# Tuning a minibinder against a purine nucleoside phosphoramidase

The target is purine nucleoside phosphoramidase from Chlamydiota.

Target sequence: MVTIFEKIINKEVSATILYEDDLVIAIKDKFPKAPVHLLIISKKVIESFQEIEKNDLSIVGKMIEVSQKLAKEFKIEKAYRLLTNVGEDAGQSIFHLHFHLLGGRVMSEDVID

Starting binder sequence: SEEAERLRREIAILSREYRRVRREEIYLKRKERREGISPAERRRKDALSRLSKKLMSEITILMYLLAQ

Here is the predicted structure of the unmutated complex.
Amino acid sequence: MVTIFEKIINKEVSATILYEDDLVIAIKDKFPKAPVHLLIISKKVIESFQEIEKNDLSIVGKMIEVSQKLAKEFKIEKAYRLLTNVGEDAGQSIFHLHFHLLGGRVMSEDVID
Amino acid sequence: SEEAERLRREIAILSREYRRVRREEIYLKRKERREGISPAERRRKDALSRLSKKLMSEITILMYLLAQ
Repeated sequence: MVTIFEKIINKEVSATILYEDDLVIAIKDKFPKAPVHLLIISKKVIESFQEIEKNDLSIVGKMIEVSQKLAKEFKIEKAYRLLTNVGEDAGQSIFHLHFHLLGGRVMSEDVID
Repeated sequence: SEEAERLRREIAILSREYRRVRREEIYLKRKERREGISPAERRRKDALSRLSKKLMSEITILMYLLAQ
């Protein structure tokens, strides 16, 4: 199953690319849920956070670094939510590992919306 | 445009199918927790899970195309 993220990585579908290296691509979410809504995506196809293996940890480390970098660039470093969903029952709709970086508004402390 | 209308119709068809598939998948998941399921039901549940993910992937791709 090929997802939209693979098509974006392969440049078959356009996206606003904010960062790209050998391990990670970061884009603006096409359907944002906050004034700042970024996606930090592993270039290796990993189905979800639960499927990360020991050999993948350097990729996850890079995803963390890029998340912090972009939070600064978008001036949300003092107030953002970083999340990833695992499984359809937790709201995962694209089965390719990615973090949502959300900010630019006041958010409640409710973990589950 | 005609292409946008085609995409909207296809998204609608796939979304209805997605909701149908998810309802049956959720039913089998709840039955599994409550009383367990047969091997045939487990195979069905796993097939529905694969199908729902495929449908959502197709819907997402079409939504990106429509937004272009």

All structures and outcomes here are computed predictions, and none has been checked by experiment.

1. What does K53→H do to the starting binder? K53, on the binder's second helix, forms a salt bridge with the target's E47 and rests against its M1 and F95. The variant ranks far lower, and the prediction finds no convincing way to dock it. Histidine is shorter than lysine and mostly uncharged, so it probably cannot maintain the link to E47.

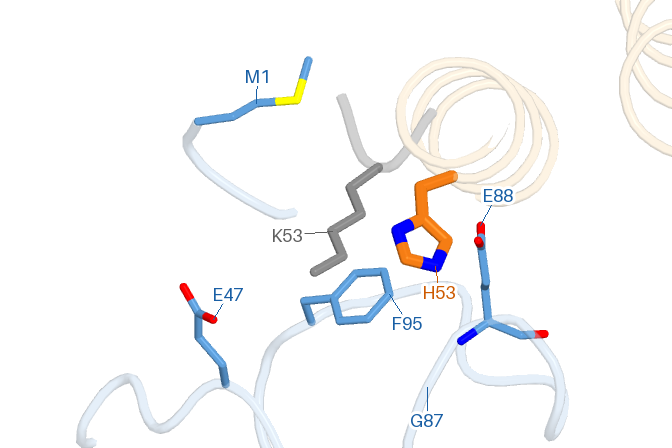
K53→H near target M1, E47, E88 and F95, with the old side chain in gray, the new one in orange and target residues in blue. Dashes in these pictures mark polar contacts in a single prediction; the text goes by what most predictions agree on, which may be fewer bonds.

2. How does M56→Q fare? This methionine, a turn further along the second helix, lies against the target's S93. The substitution is predicted to impair binding severely, leaving no reliable bound arrangement. Glutamine is similar in length but ends in a polar amide, which may be costly to bury here.

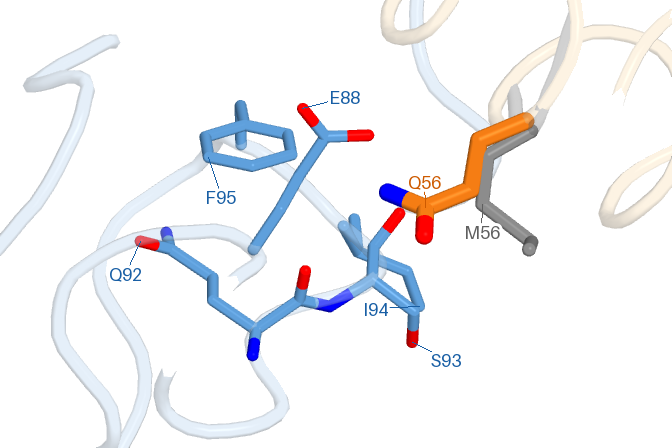
M56→Q, overlaid on the starting pose, near target S93, I94 and F95.

3. What happens with R22→T and K53→W together? R22, on the binder's first helix, makes salt bridges to the target's E88 and D89, while K53 pairs with E47. This variant falls far behind in the prediction, with its placement uncertain. Both substitutions remove a positive charge facing acidic target residues, a plausible cause, though their separate shares are unknown.

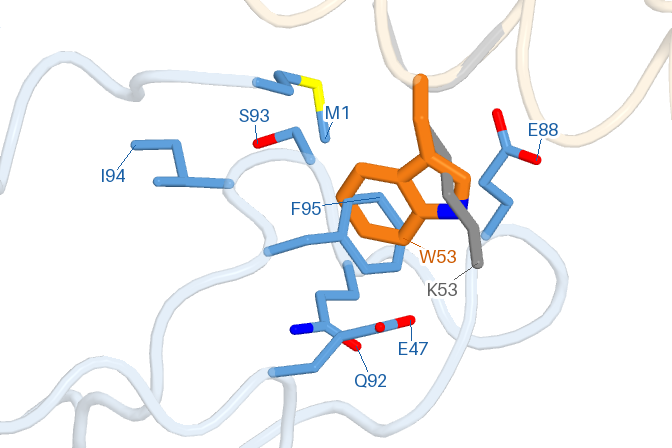
K53→W, overlaid on the starting pose, near target M1, E47 and F95.

4. Where does Y64→A leave the design? Near the end of the second helix, Y64 nestles among the target's I4, I8, K30 and F31. Alanine ranks much worse and yields no trustworthy complex. A methyl group can hardly replace an aromatic ring, so this largely hydrophobic patch is probably left uncovered.

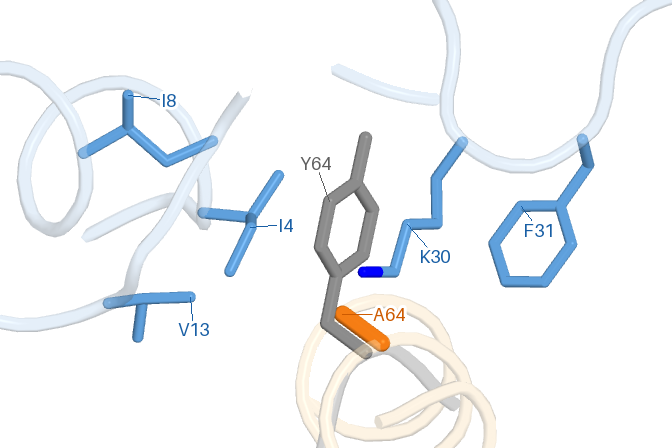
Y64→A, overlaid on the starting pose, near target I4, I8, K30 and F31.

5. How do E25→D and I61→A work in combination? E25, on the first helix, sits close to the like-charged E88 of the target, and I61, on the second, touches the target's I4 and K7. The pair is predicted to diminish binding sharply, and no dependable pose emerges. Losing isoleucine's hydrophobic bulk is a reasonable suspect, but the shorter acid at position 25 could also contribute.

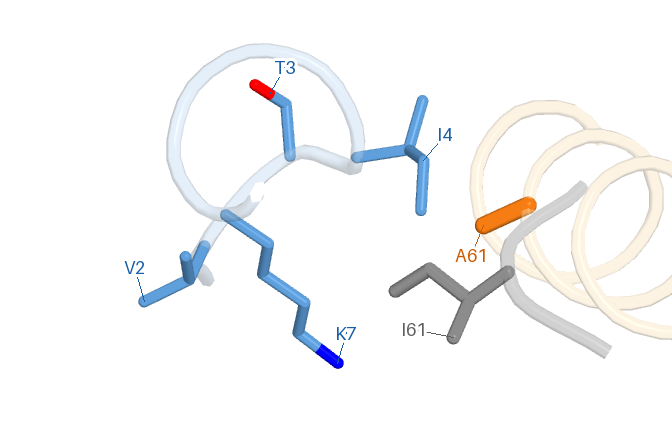
I61→A near target T3, I4 and K7.

6. What about S57→D? The binder's S57 meets the very start of the target chain, touching M1 and hydrogen bonding to the backbone of V2. The design ranks far lower and cannot be placed with confidence. Aspartate may fit poorly because it brings a charge up against the backbone and, unlike serine, cannot donate a hydrogen bond.

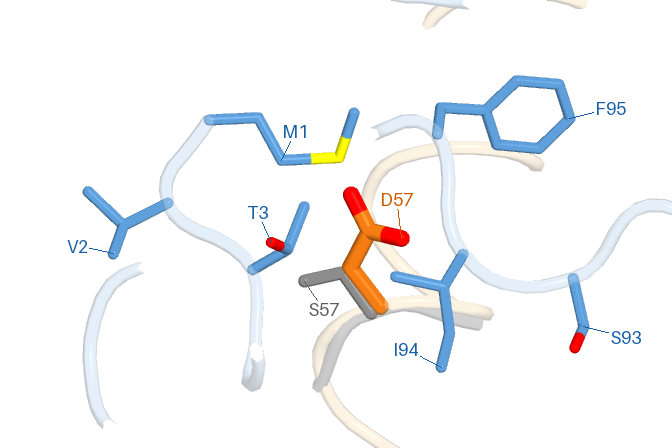
S57→D, overlaid on the starting pose, near target M1, V2 and T3.

7. What comes of Y64→W? The tyrosine it replaces contacts the target's I4, I8, K30 and F31. Tryptophan comes out ahead in the prediction, and this variant becomes the working design. W64 keeps I4, I8 and K30, though not F31 in this structure. Nearby, the binder's I61 now reaches the target's T3, and its Q68 gains a hydrogen bond to the backbone of target S14. Taken with the alanine result, this suggests that a broad ring helps seat this end of the helix.

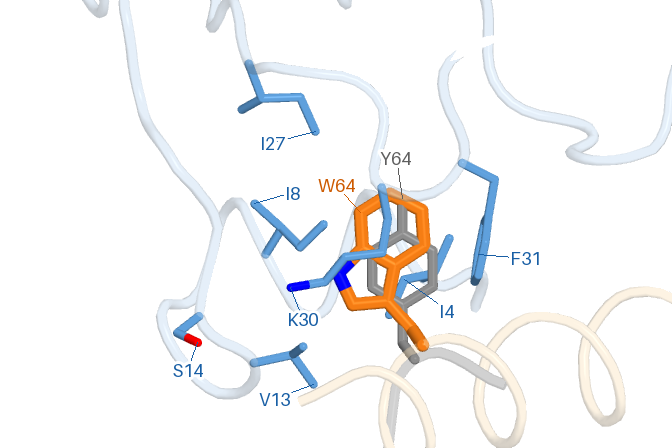
Y64→W near target I4, I8, S14, K30 and F31.

8. How does the working design respond to S52→R? S52, on the second helix, hydrogen bonds to the target's E88. The variant ranks far worse and is set aside. R52 both leans on E88 and forms a salt bridge with it, so the contacts alone do not explain the drop. A long side chain may crowd a glutamate already attended by the binder's Y18 and R22.

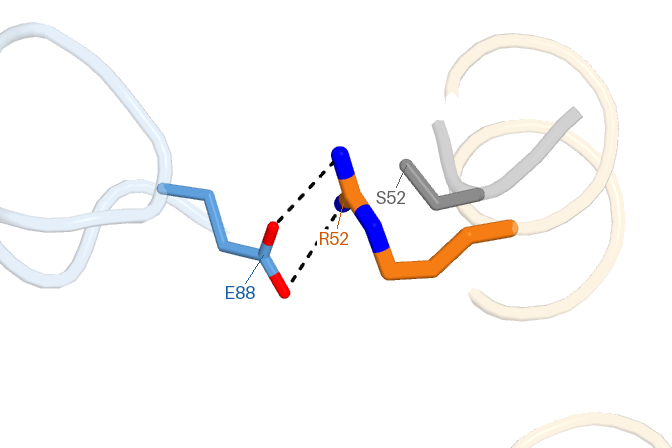
S52→R beside target E88.

9. Does K54→E make a difference? K54, on the second helix, only grazes the target's M1. The ranking is essentially unchanged, and the working design keeps its lysine. Glutamate has the same marginal contact with M1, so the position probably lies too far out for its charge to matter.

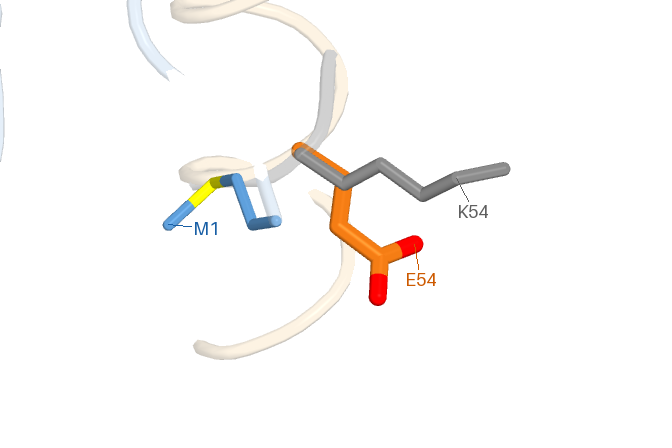
K54→E beside target M1.

10. What is the effect of S57→N? Serine here contacts the target's M1 and hydrogen bonds to the V2 backbone. Asparagine is predicted to boost binding and joins W64 in the working design. It preserves both interactions and extends to the target's T3, although the binder's K53 loses touch with M1. Asparagine is nearly the same shape as the aspartate of trial 6, so being neutral and able to donate a hydrogen bond is probably what lets its extra reach pay off.

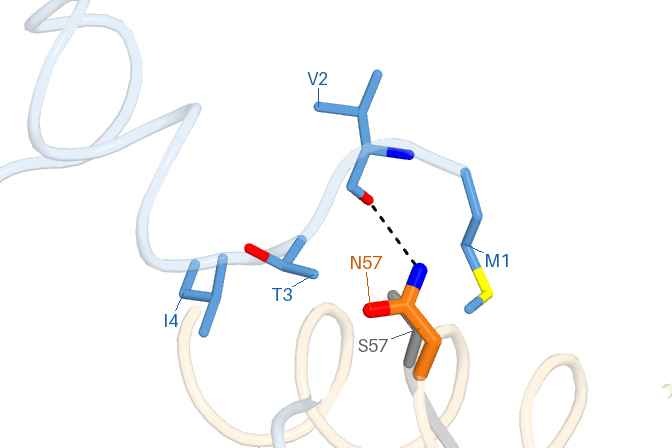
S57→N near target M1, V2 and T3.

11. What follows from pairing Y18→F with S52→K? Y18 on the first helix and S52 on the second each offer a hydroxyl hydrogen bond to the target's E88. The variant ranks lower than the working design. F18 has no lasting contact with the target, while K52 forms a salt bridge to E88. The binder's R22 no longer lies snugly against E88, and both R22 and K29 lose their salt bridges to the target's D89. The new charge pair seems to come at the expense of the surrounding network, though neither substitution can be blamed individually.

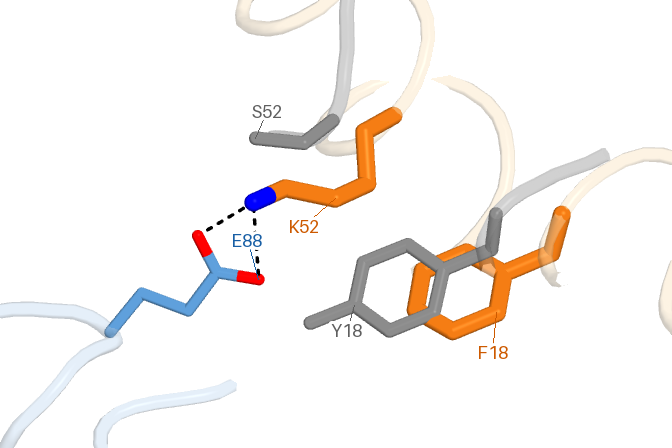
Y18→F and S52→K beside target E88.

12. How do R22→Q and K53→R perform together? R22 bridges to the target's E88 and D89, and in the working design K53 pairs with E47 while touching E88 and F95. The combination comes out behind in the prediction. R53 retains E47 and F95, but Q22 merely brushes E88. The binder's K29 picks up a salt bridge to E88, while its Y18 loses the hydrogen bond there. The missing charge at position 22 looks the likelier cause, but this trial does not isolate it.

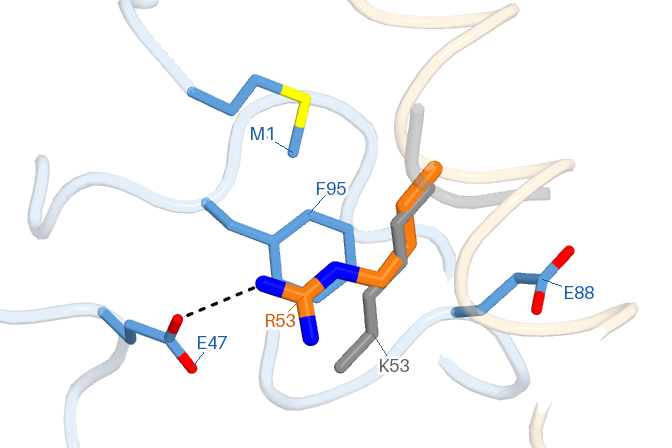
K53→R near target E47, E88 and F95.

13. What does Y18→A do on its own? The tyrosine's link to the target is its hydrogen bond to E88. This substitution is predicted to impair binding. A18 makes no steady contact, and on the other helix the binder's M56 and N57 lose their contacts with target S93 and T3, respectively. A side chain that reaches E88 from here may therefore help hold the whole binder in position.

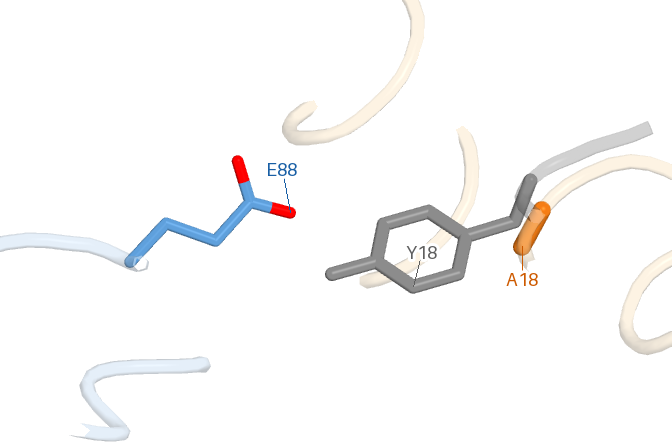
Y18→A with target E88.

14. How does the combination of M56→L and T60→V turn out? Along the second helix, M56 touches the target's S93, and T60 sits against I4 and I94. The variant ranks higher, and both substitutions enter the working design. L56 keeps S93 and adds F95, while V60 has the same partners as threonine. Leucine stays nonpolar, unlike the glutamine of trial 2, and valine swaps a hydroxyl for a methyl beside two isoleucines. Both plausibly suit this greasy surface, and the gain cannot be divided between them.

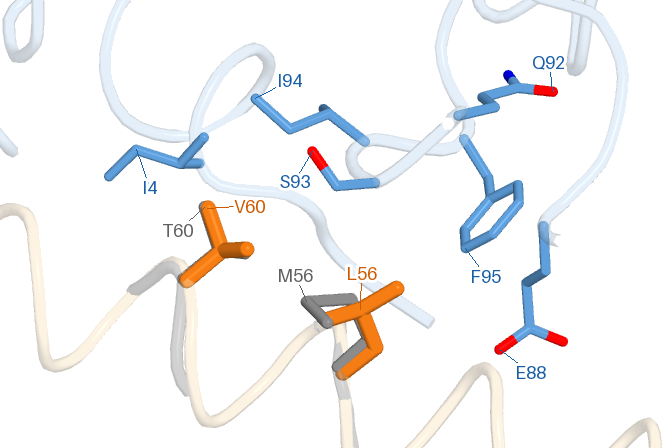
M56→L and T60→V near target I4, S93, I94 and F95.

15. What happens when I13→E accompanies Y18→R? Both sit on the first helix, where I13 has no regular contact with the target and Y18 hydrogen bonds to E88. The prediction puts the variant about level with the working design, and neither substitution is kept. E13 also stays clear of the target, while R18 forms a salt bridge to E88. Arginine appears able to stand in for tyrosine because it still engages the glutamate, which phenylalanine and alanine do not.

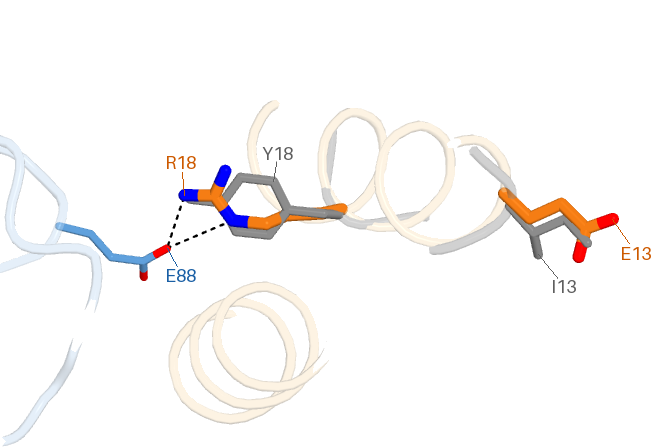
I13→E and Y18→R with target E88.

16. How does K54→E behave now that N57, L56 and V60 are in place? The lysine still has only a glancing contact with the target's M1. The variant ranks about the same and is not adopted. E54 likewise just skims M1, suggesting that the neighboring substitutions have not drawn this position into the interface.

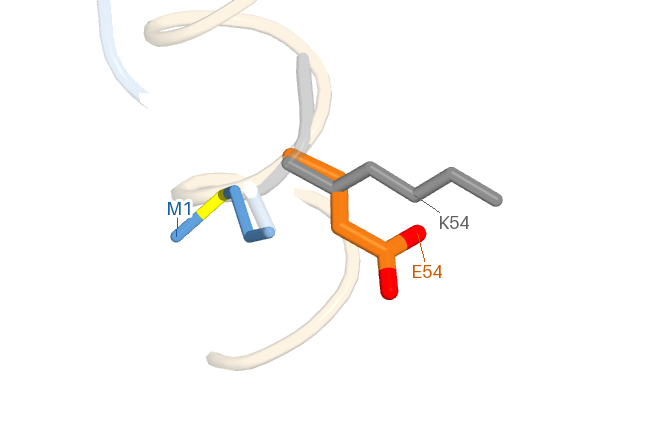
K54→E beside target M1.

17. What do I13→E and K54→E do as a pair? The binder's I13 is out of steady contact with the target, and its K54 is at the fringe of target M1. Predicted binding hardly moves, so the working design stands. Neither glutamate finds a new partner, which fits the idea that these positions tolerate added negative charge.

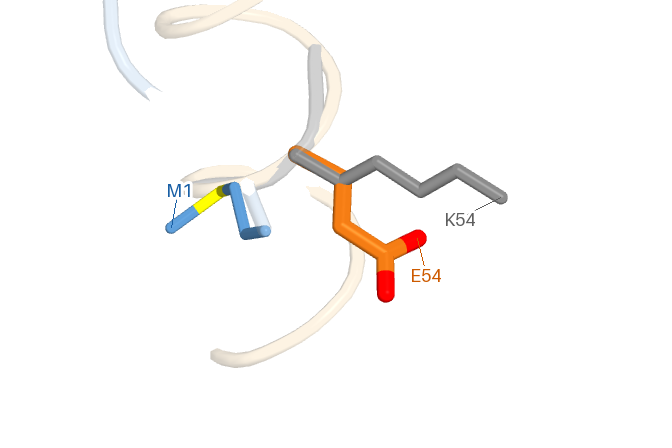
K54→E, from the paired substitution, beside target M1.

The best design overall comes from trial 14 and carries M56→L, S57→N, T60→V and Y64→W. It ranks far higher than the start, and its interface is predicted with confidence. In this structure W64 touches the target's I27 and F31 as well as I4, I8 and K30.

Final binder sequence: SEEAERLRREIAILSREYRRVRREEIYLKRKERREGISPAERRRKDALSRLSKKLLNEIVILMWLLAQ

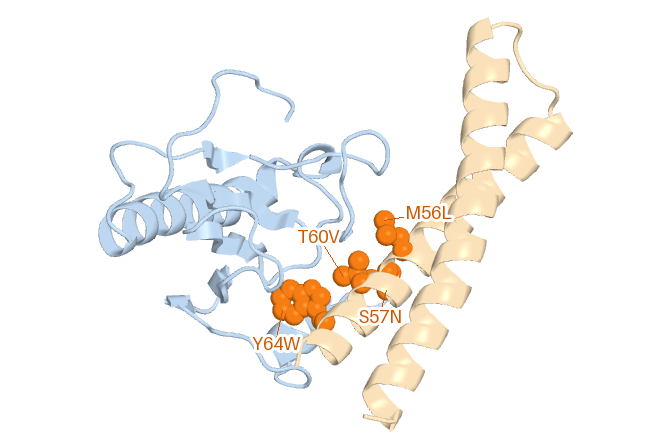
The final complex, with the target in pale blue, the binder in pale orange and the side chains that differ from the start as orange spheres.

What does this target want from a binder? The predictions favor a nonpolar face on the second helix: a large aromatic at 64, best as tryptophan among those tried, with leucine at 56 and valine at 60 covering the target's I4 and its S93 to F95 loop. The binder's I61, M63 and A67 complete that face. At 57 they favor a neutral hydrogen bond donor, particularly asparagine, against the target's first residues.

Around the target's acidic residues, the predictions favor keeping the original network. The binder's K53 pairs with E47, its R22 and K29 serve E88 and D89, its small S52 hydrogen bonds to E88, and position 18 reaches E88 with tyrosine or arginine. Binder positions 13 and 54 appear to have room for variation.

The predictions argue against histidine at 53, glutamine at 56, aspartate at 57, alanine at 18 or 64, and arginine at 52, even though that arginine adds a salt bridge. Removing the charge at 22, placing lysine at 52 or trimming I61 also looks risky, although those substitutions appear only alongside others.